Scientist: The target is an AdoMet activation domain-containing protein from a Synergistaceae bacterium, possibly just one domain of it.

Its sequence: MNNFYPFVLKETLRLLSMQKQTADVTFLNKVEELYEKLIASAAPKSLSARVPVTIKNDTVKFASYTVNSESLAKLLKNCSFCLLIATTLGSNVDTLISRTQIEDMSDAVILDALASSLADLLCDMEEASEAKKLSENEYLTMRFSPGYGDVPLIASEGILEILNAKKRIGMGLTESSMLIPIKSVTAFIGISDRKEHRGLSCDSCSIADRCLYRKRGDFCGIRNK

The starting minibinder, 82 residues long: NEMIRLLRMFLQLLARLRKRGFRQRYFHTKEVLRKFLRQMLKKHSREEVRREFQRALEEVKENMSEEDVKELEEFLEEILNE

This is the structural model for those sequences.
């Protein structure tokens, strides 16, 4: 996980709106110190599974579950399968962040952003691993999570149940459909029979302003090159 | 000084999370901000906390809708009246 630091740092600075602070050596040393605490506490685990998907109007059926979402239906419109992903940094990271909030709230905000960036990167890595398993005529769409666009947070329930994530990696939902541990990610990725996702313009994408991949410029454009 | 710096950081993060549609992370960050405000109220008066929050909010308002600004003002008042 130390070899991930340049990528995690870049996204962390974007989240905190501190991209212009890269010349502050004292600050950058603090961020690196907090990252080392983070990786010492992390117990990263990921699950993924390929499931059939059916789209009717704004309704997405994946295995035995149904989600009403215009955004997700548009993303998956040309897909017969989707990839479900669940990734967590583990509950010790949540504890570390909470303890840090008591000791130094400035450190805690930085640590929280580092953890979010790391969780996203680990989800990227699980996606990349699954991408290597695609057949010649299969293409991934962009990754799309419950809580983005009009996808309800409760959609994570189906992902977690299909993956048996509670038992296997300790992930669950609160009564308000928030993920526990908090530093966790659930996601859908469509598996399309058409050339890579570049058939959808980011300008026409209903999640363009909220798409983590578009804001990075890393995945939606990079997969074709 | 340190209070307003942290308040700016929280409010900038909330504005970014709202714009990106990260609903779970937005709610989580608001709860962390609630903890911070409670810590500040142990050291500072309600009026001092309100003043510094409003100063920080004014600095980031252009990145937020009027509805989001109103929501955060109501959030502050709920905490101040606990």
């Amino acid at each position: 996980m130390n070899n991930f630091y340049p990528f995690v740092l870049k996204e962390t600075l974007r989240l905190l709106s501190m991209q212009k602070q890269t010349a502050d050596v004292t600050f950058l040393n603090k961020v690196e110190e907090l990252y080392e605490k983070l990786i010492a506490s992390a117990a990263p685990k990921s699950l993924s599974a390929r499931v059939p998907v059916t789209i009717k109007n704004d309704t997405v059926k994946f295995a035995s579950y149904t989600v009403n979402s215009e955004s997700l239906a548009k993303l998956l419109k040309n897909c017969s399968f989707c990839l479900l992903i669940a990734t967590t940094l583990g509950s010790n990271v949540d504890t570390l962040i909470s303890r840090t909030q008591i000791e130094d709230m400035s450190d805690a905000v930085i640590l929280d952003a580092l953890a979010s960036s790391l969780a996203d990167l680990l989800c990227d890595m699980e996606e990349a691993s699954e991408a290597k398993k695609l057949s010649e005529n299969e293409y991934l769409t962009m990754r799309f999570s419950p809580g983005y666009g009009d996808v309800p947070l409760i959609a994570s329930e189906g992902i977690l149940e299909i993956l048996n994530a509670k038992k296997r990696i300790g992930m669950g939902l609160t009564e308000s459909s928030m993920l526990i541990p908090i530093k966790s990610v659930t996601a859908f990725i469509g598996i399309s029979d058409r050339k890579e996702h570049r058939g959808l313009s980011c300008d026409s994408c209903s999640i363009a302003d909220r798409c983590l991949y578009r804001k990075r410029g890393d995945f939606c454009g990079i997969r074709n090159k | 000084n340190e209070m307003i710096r942290l308040l700016r950081m929280f409010l900038q993060l909330l504005a970014r999370l709202r714009k990106r549609g990260f609903r779970q992370r937005y709610f989580h960050t608001k709860e962390v901000l609630r903890k911070f405000l409670r810590q500040m109220l142990k050291k500072h008066s309600r009026e001092e906390v309100r003043r510094e929050f409003q100063r920080a909010l004014e600095e980031v308002k252009e990145n937020m809708s009027e509805e989001d600004v109103k929501e955060l003002e109501e959030f502050l008042e709920e905490i101040l009246n606990e």

Where does it sit?

Colleague: Its first two helices lie against a largely helical site, including target L15, L16, M105, V109 and D120, and reach neighbouring loops and the strand bearing M178. All structures and binding effects here are computed predictions, not measurements. Each mutant is made from the running best and compared with it.

Scientist: Binder R25, in helix 2, forms a salt bridge with target D120. What does R25T do?

Colleague: It is predicted to be severely damaging. Threonine only grazes target D112, S116 and K183, and the binder shifts. A short, neutral side chain presumably cannot replace that charge pair.

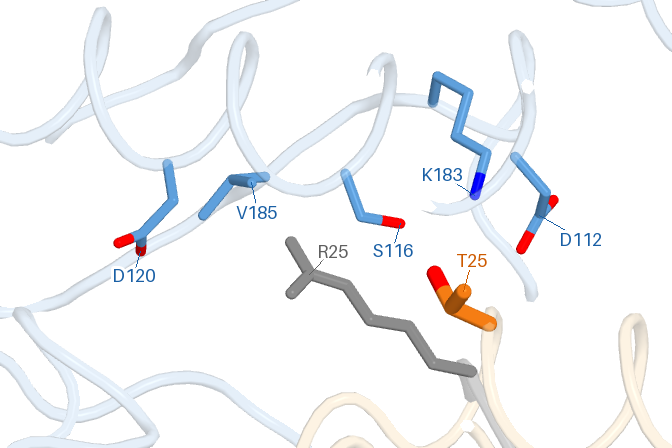
R25T near target D112, S116, D120 and K183, with the old side chain gray, the new one orange and target residues blue. In every panel, a dashed line is a polar contact in that particular model; the text goes by what most predictions agree on, which may be fewer bonds.

Scientist: Binder Q12, in helix 1, just brushes target L16 and S17. How about Q12I?

Colleague: That mutant is less likely to bind, by the model. Isoleucine rests against target S17 but cannot hydrogen-bond through its side chain, which may suit this polar spot poorly.

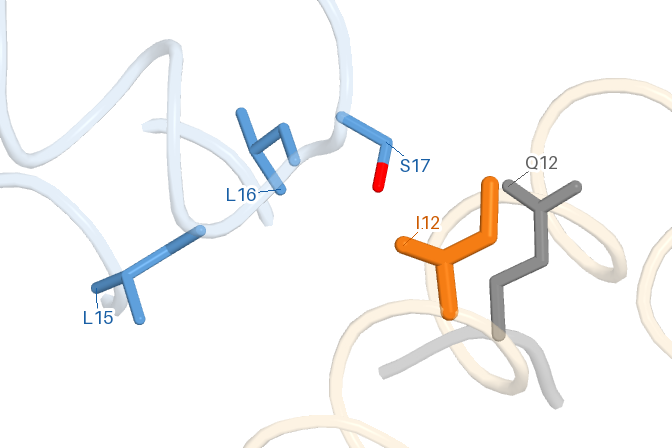
Q12I with target L15, L16 and S17.

Scientist: Binder R16, in helix 1, lies against target R14 and L15, hydrogen-bonding to the R14 backbone and to S17. And R16Y?

Colleague: It is predicted to be tolerated, with no real gain. Tyrosine keeps the packing without those hydrogen bonds, suggesting they are dispensable. R16 stays.

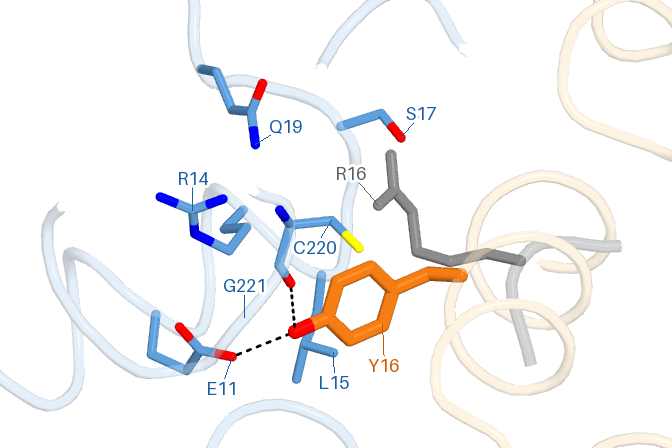
R16Y with target R14, L15 and S17.

Scientist: Binder L6, in helix 1, sits against target M105 and S106. What happens with L6V?

Colleague: The substitution is predicted to be advantageous and enters the running best. Valine keeps only the contact with target S106. Binder M9 trades target V109 for S106, and binder Q12 gains a hydrogen bond to target S17. Perhaps the smaller side chain lets the helix settle more comfortably.

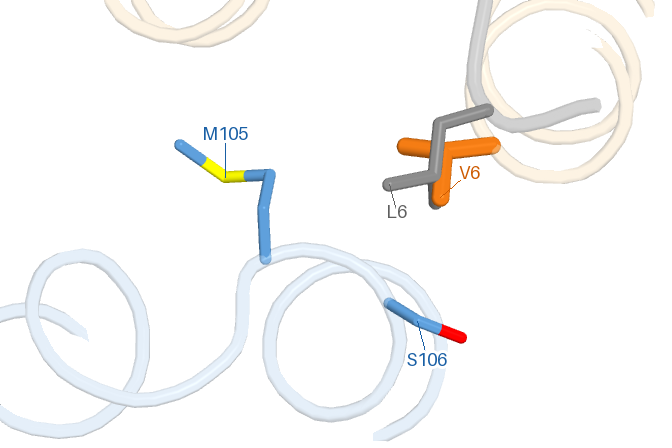
L6V with target M105 and S106.

Scientist: What if R25A replaces the binder arginine paired with target D120?

Colleague: By the model, that mutant is far less likely to bind. Alanine hardly reaches target S116, and binder R23 loses hydrogen bonds to the backbone of target G147 and V151. The salt bridge may help position that whole stretch.

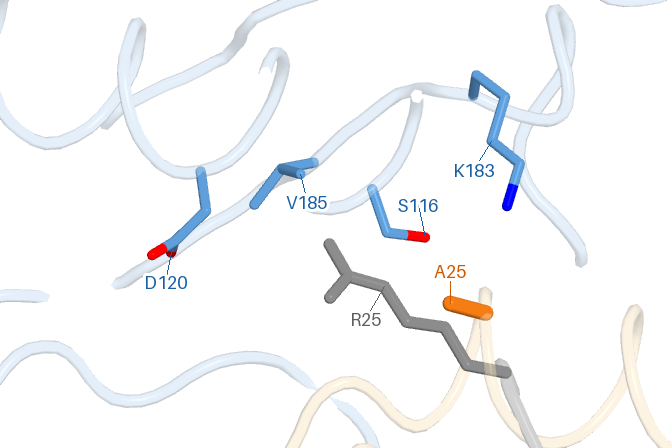
R25A with target S116, D120, K183 and V185.

Scientist: Binder M9, in helix 1, now nestles against target M18 and S106. What about M9P?

Colleague: It is predicted to be highly damaging. Proline still touches target M18 and picks up V109, so the contacts explain little. Proline lacks the backbone hydrogen a helix needs and probably strains this one.

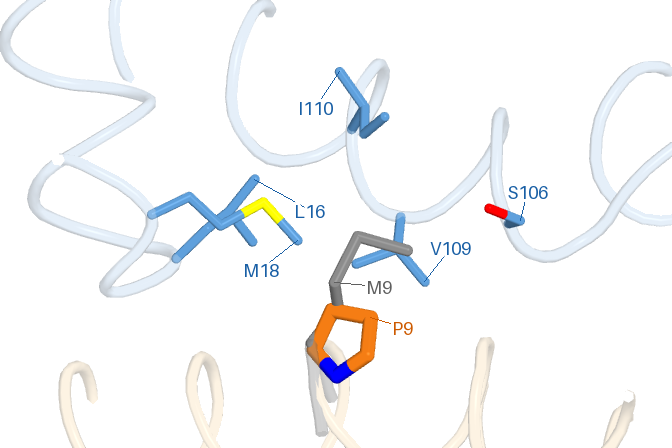
M9P with target M18, S106 and V109.

Scientist: Binder R23, in helix 2, leans on target G147 and hydrogen-bonds to the backbone at G147, G149 and V151. How does R23Q fare?

Colleague: It is about as likely to bind, by the model. Glutamine loses those bonds but lies against target G147 and L153, which may compensate. The running best keeps R23.

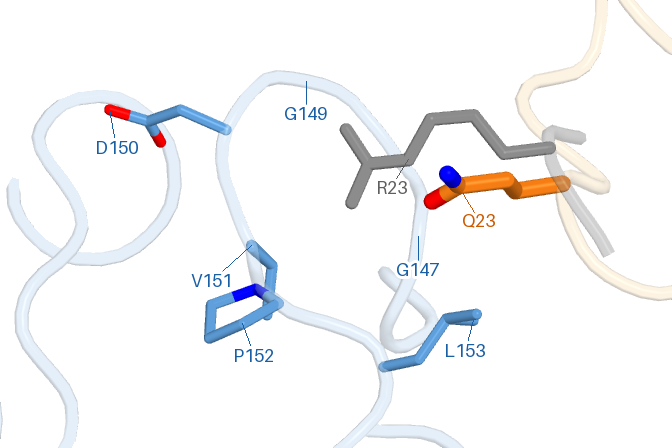
R23Q with target G147, G149, V151 and L153.

Scientist: Binder L17, in helix 1, has no consistent contact with the target. What does L17F do?

Colleague: This mutant is more likely to bind, by the model, and becomes the running best. Phenylalanine only skims target L15 and S116, while binder M9 moves from target S106 onto L16 and V109. The benefit may be indirect, with the ring adjusting how the helix sits.

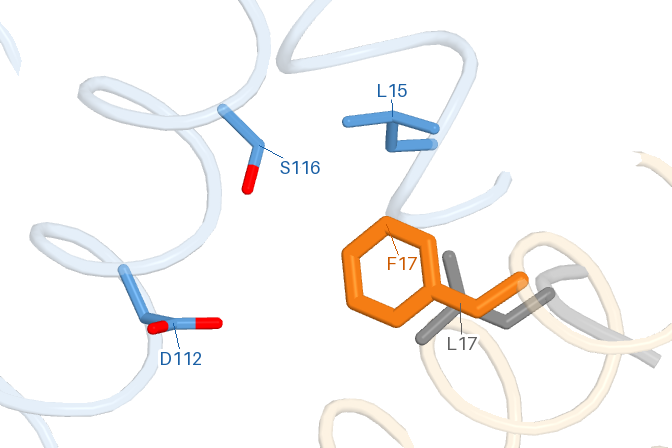
L17F with target L15, D112 and S116.

Scientist: That leaves binder M9 against target L16, V109 and I110. And M9I?

Colleague: It is predicted to be damaging. Isoleucine retains only target V109. Methionine's long, flexible chain seems to span this hydrophobic patch better than a branched one.

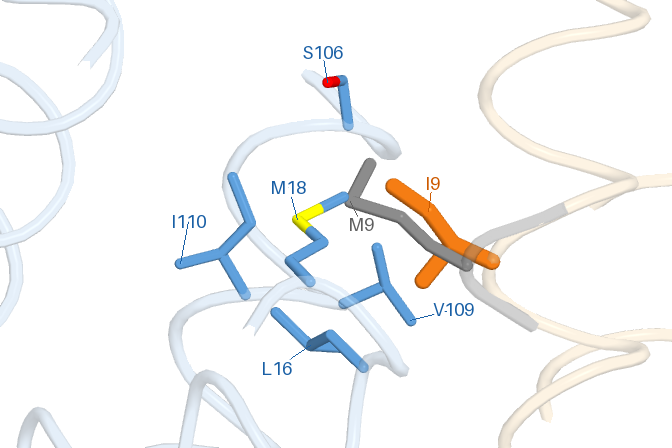
M9I with target L16, V109 and I110.

Scientist: R25E reverses the binder's charge at the salt bridge with target D120. What follows?

Colleague: The mutant is less likely to bind, by the model. Glutamate finds no lasting contact. As with threonine and alanine, the missing charge pair is the likely cause.

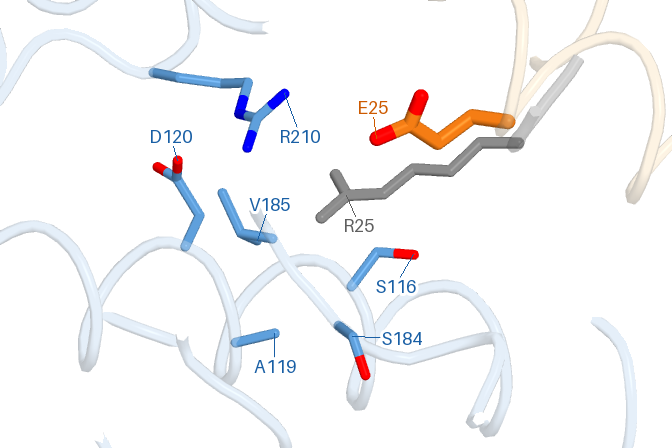
R25E with target S116, A119 and D120.

Scientist: Binder R5, in helix 1, only grazes target F27. How about R5K?

Colleague: It is predicted to be tolerated, with little change, so R5 stays. Lysine keeps the charge and makes no regular contact, so there was probably little to lose.

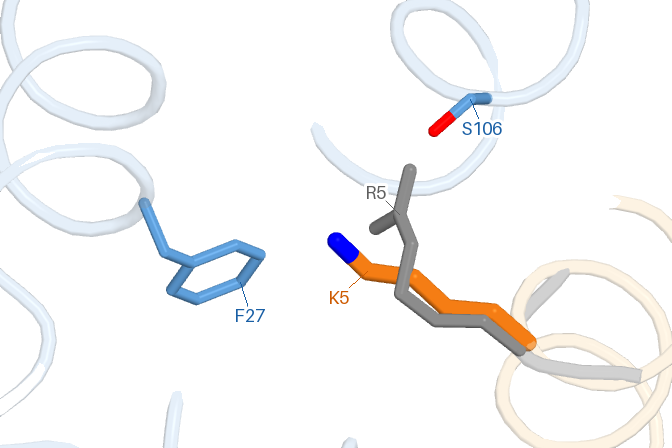
R5K with target F27 and S106.

Scientist: Binder V32, in helix 2, rests on target Q101 and M105. What happens with V32T?

Colleague: It is predicted to be advantageous and joins the running best. Threonine, shaped much like valine, keeps both contacts and adds a hydrogen bond to target Q101, which plausibly explains the gain. Binder L13 and T29 also engage target D112, while binder Q39 loses its bond to the target Q101 backbone.

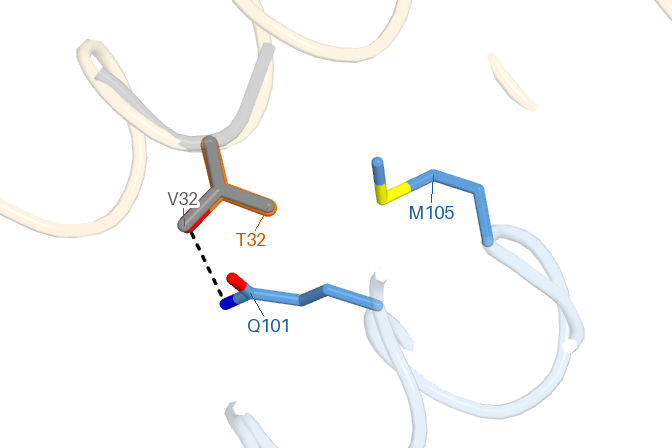
V32T with target Q101 and M105.

Scientist: Binder Q39, further along helix 2, now just brushes target Q101 and M105. And Q39E?

Colleague: By the model, binding is about equally likely. Glutamate brushes the same residues, apparently too lightly for its charge to matter. Q39 stays.

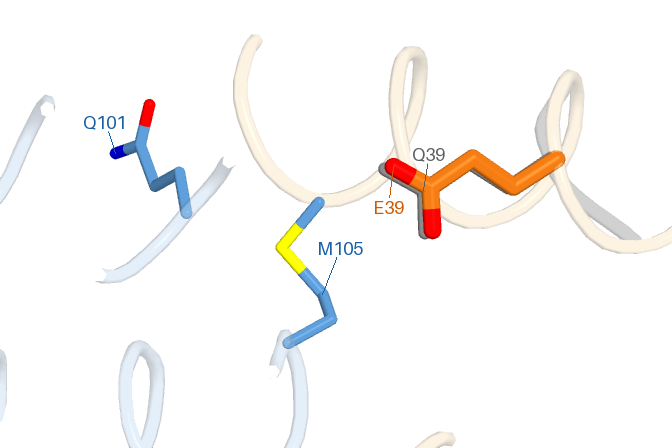
Q39E with target Q101 and M105.

Scientist: Binder T32 hydrogen-bonds to target Q101 and fits against both it and M105. What does T32E do?

Colleague: That substitution is predicted to be damaging. Glutamate keeps a hydrogen bond to target Q101 but gives up the packing, and binder L13 comes off target D112 and A113. The position seems to need a compact fit more than a hydrogen bond alone.

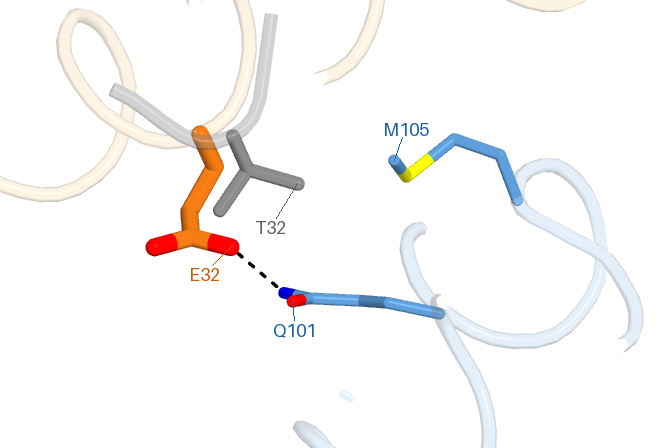
T32E with target Q101 and M105.

Scientist: Binder R20, in helix 1, now sits near the like charge of target R14. How does R20K fare?

Colleague: It is predicted to be tolerated, without a clear benefit. Lysine loses that close approach and only skims target Y148, suggesting the repulsion costs little. R20 stays.

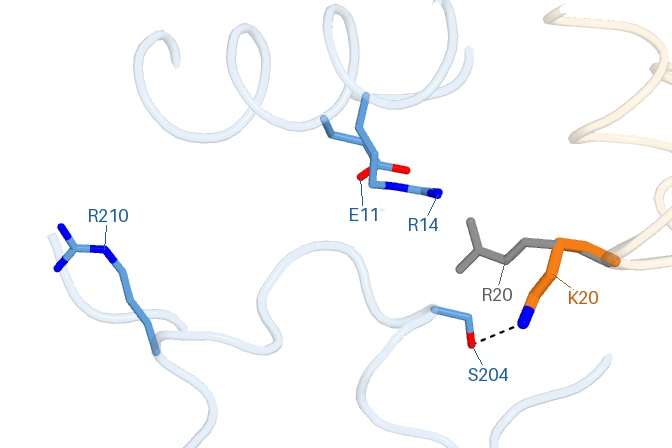
R20K with target E11, R14 and R210.

Scientist: Binder H28, in helix 2, lies against target I182. What about H28G?

Colleague: The mutant is much less likely to bind, by the model. Glycine scarcely touches target M178 and I182. It probably leaves a gap and may also loosen the helix.

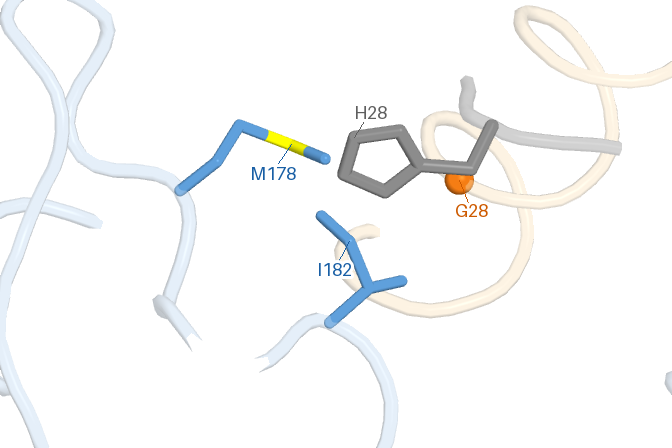
H28G with target M178 and I182.

Scientist: And H28F, at that same contact with target I182?

Colleague: That is predicted to be tolerated. Phenylalanine keeps target I182 and adds I97 and D112, yet comes out about level, so H28 stays. Either ring appears to fill the space adequately.

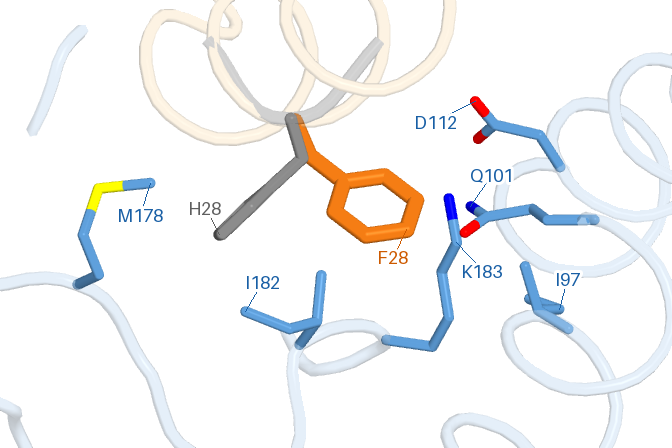
H28F with target I97, D112 and I182.

Scientist: Binder R25 now lies along target S116 as well as pairing with D120. What does R25A do in this background?

Colleague: It is again predicted to be damaging, though less severely than before. Alanine makes no persistent contact, consistent with the salt bridge still mattering.

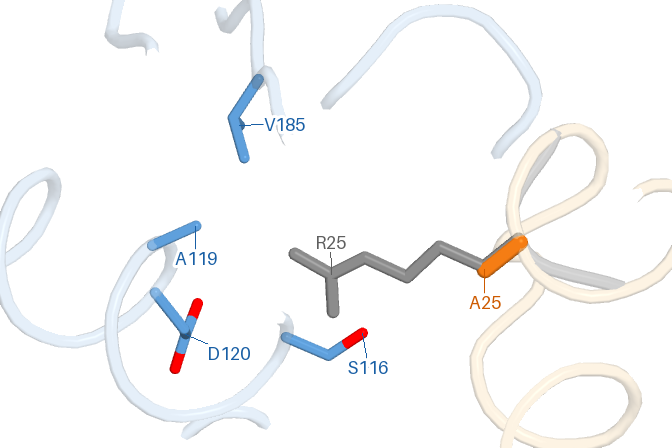
R25A with target S116, A119 and D120.

Scientist: Which design is best overall?

Colleague: The one carrying L6V + L17F + V32T. By the model, it is far more likely to bind than the start, and its predicted interface is confident.

Its sequence: NEMIRVLRMFLQLLARFRKRGFRQRYFHTKETLRKFLRQMLKKHSREEVRREFQRALEEVKENMSEEDVKELEEFLEEILNE

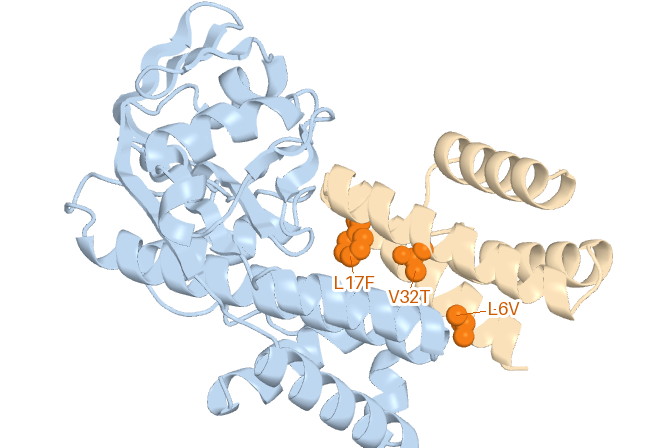
The whole final complex, with the target pale blue, the binder pale orange and side chains that differ from the start as orange spheres.

Scientist: So what does this target want from a binder?

Colleague: On helix 2, the predictions favor arginine at 25 to pair with target D120, a ring at 28 against target I182, and a compact threonine at 32 that both packs and hydrogen-bonds with target Q101. On helix 1, they favor a small valine at 6, flexible methionine at 9 over target L16, V109 and I110, polar glutamine at 12 beside target S17, and phenylalanine at 17 near target S116.

Binder F10 and F36 cover target M105, and binder Q24 and F27 cover target M178, though none of these was varied. Binder positions 5, 16, 20, 23 and 39 each accept the one alternative tried. The predictions argue against losing the arginine at 25, and against proline or isoleucine at 9, isoleucine at 12, glycine at 28 and glutamate at 32.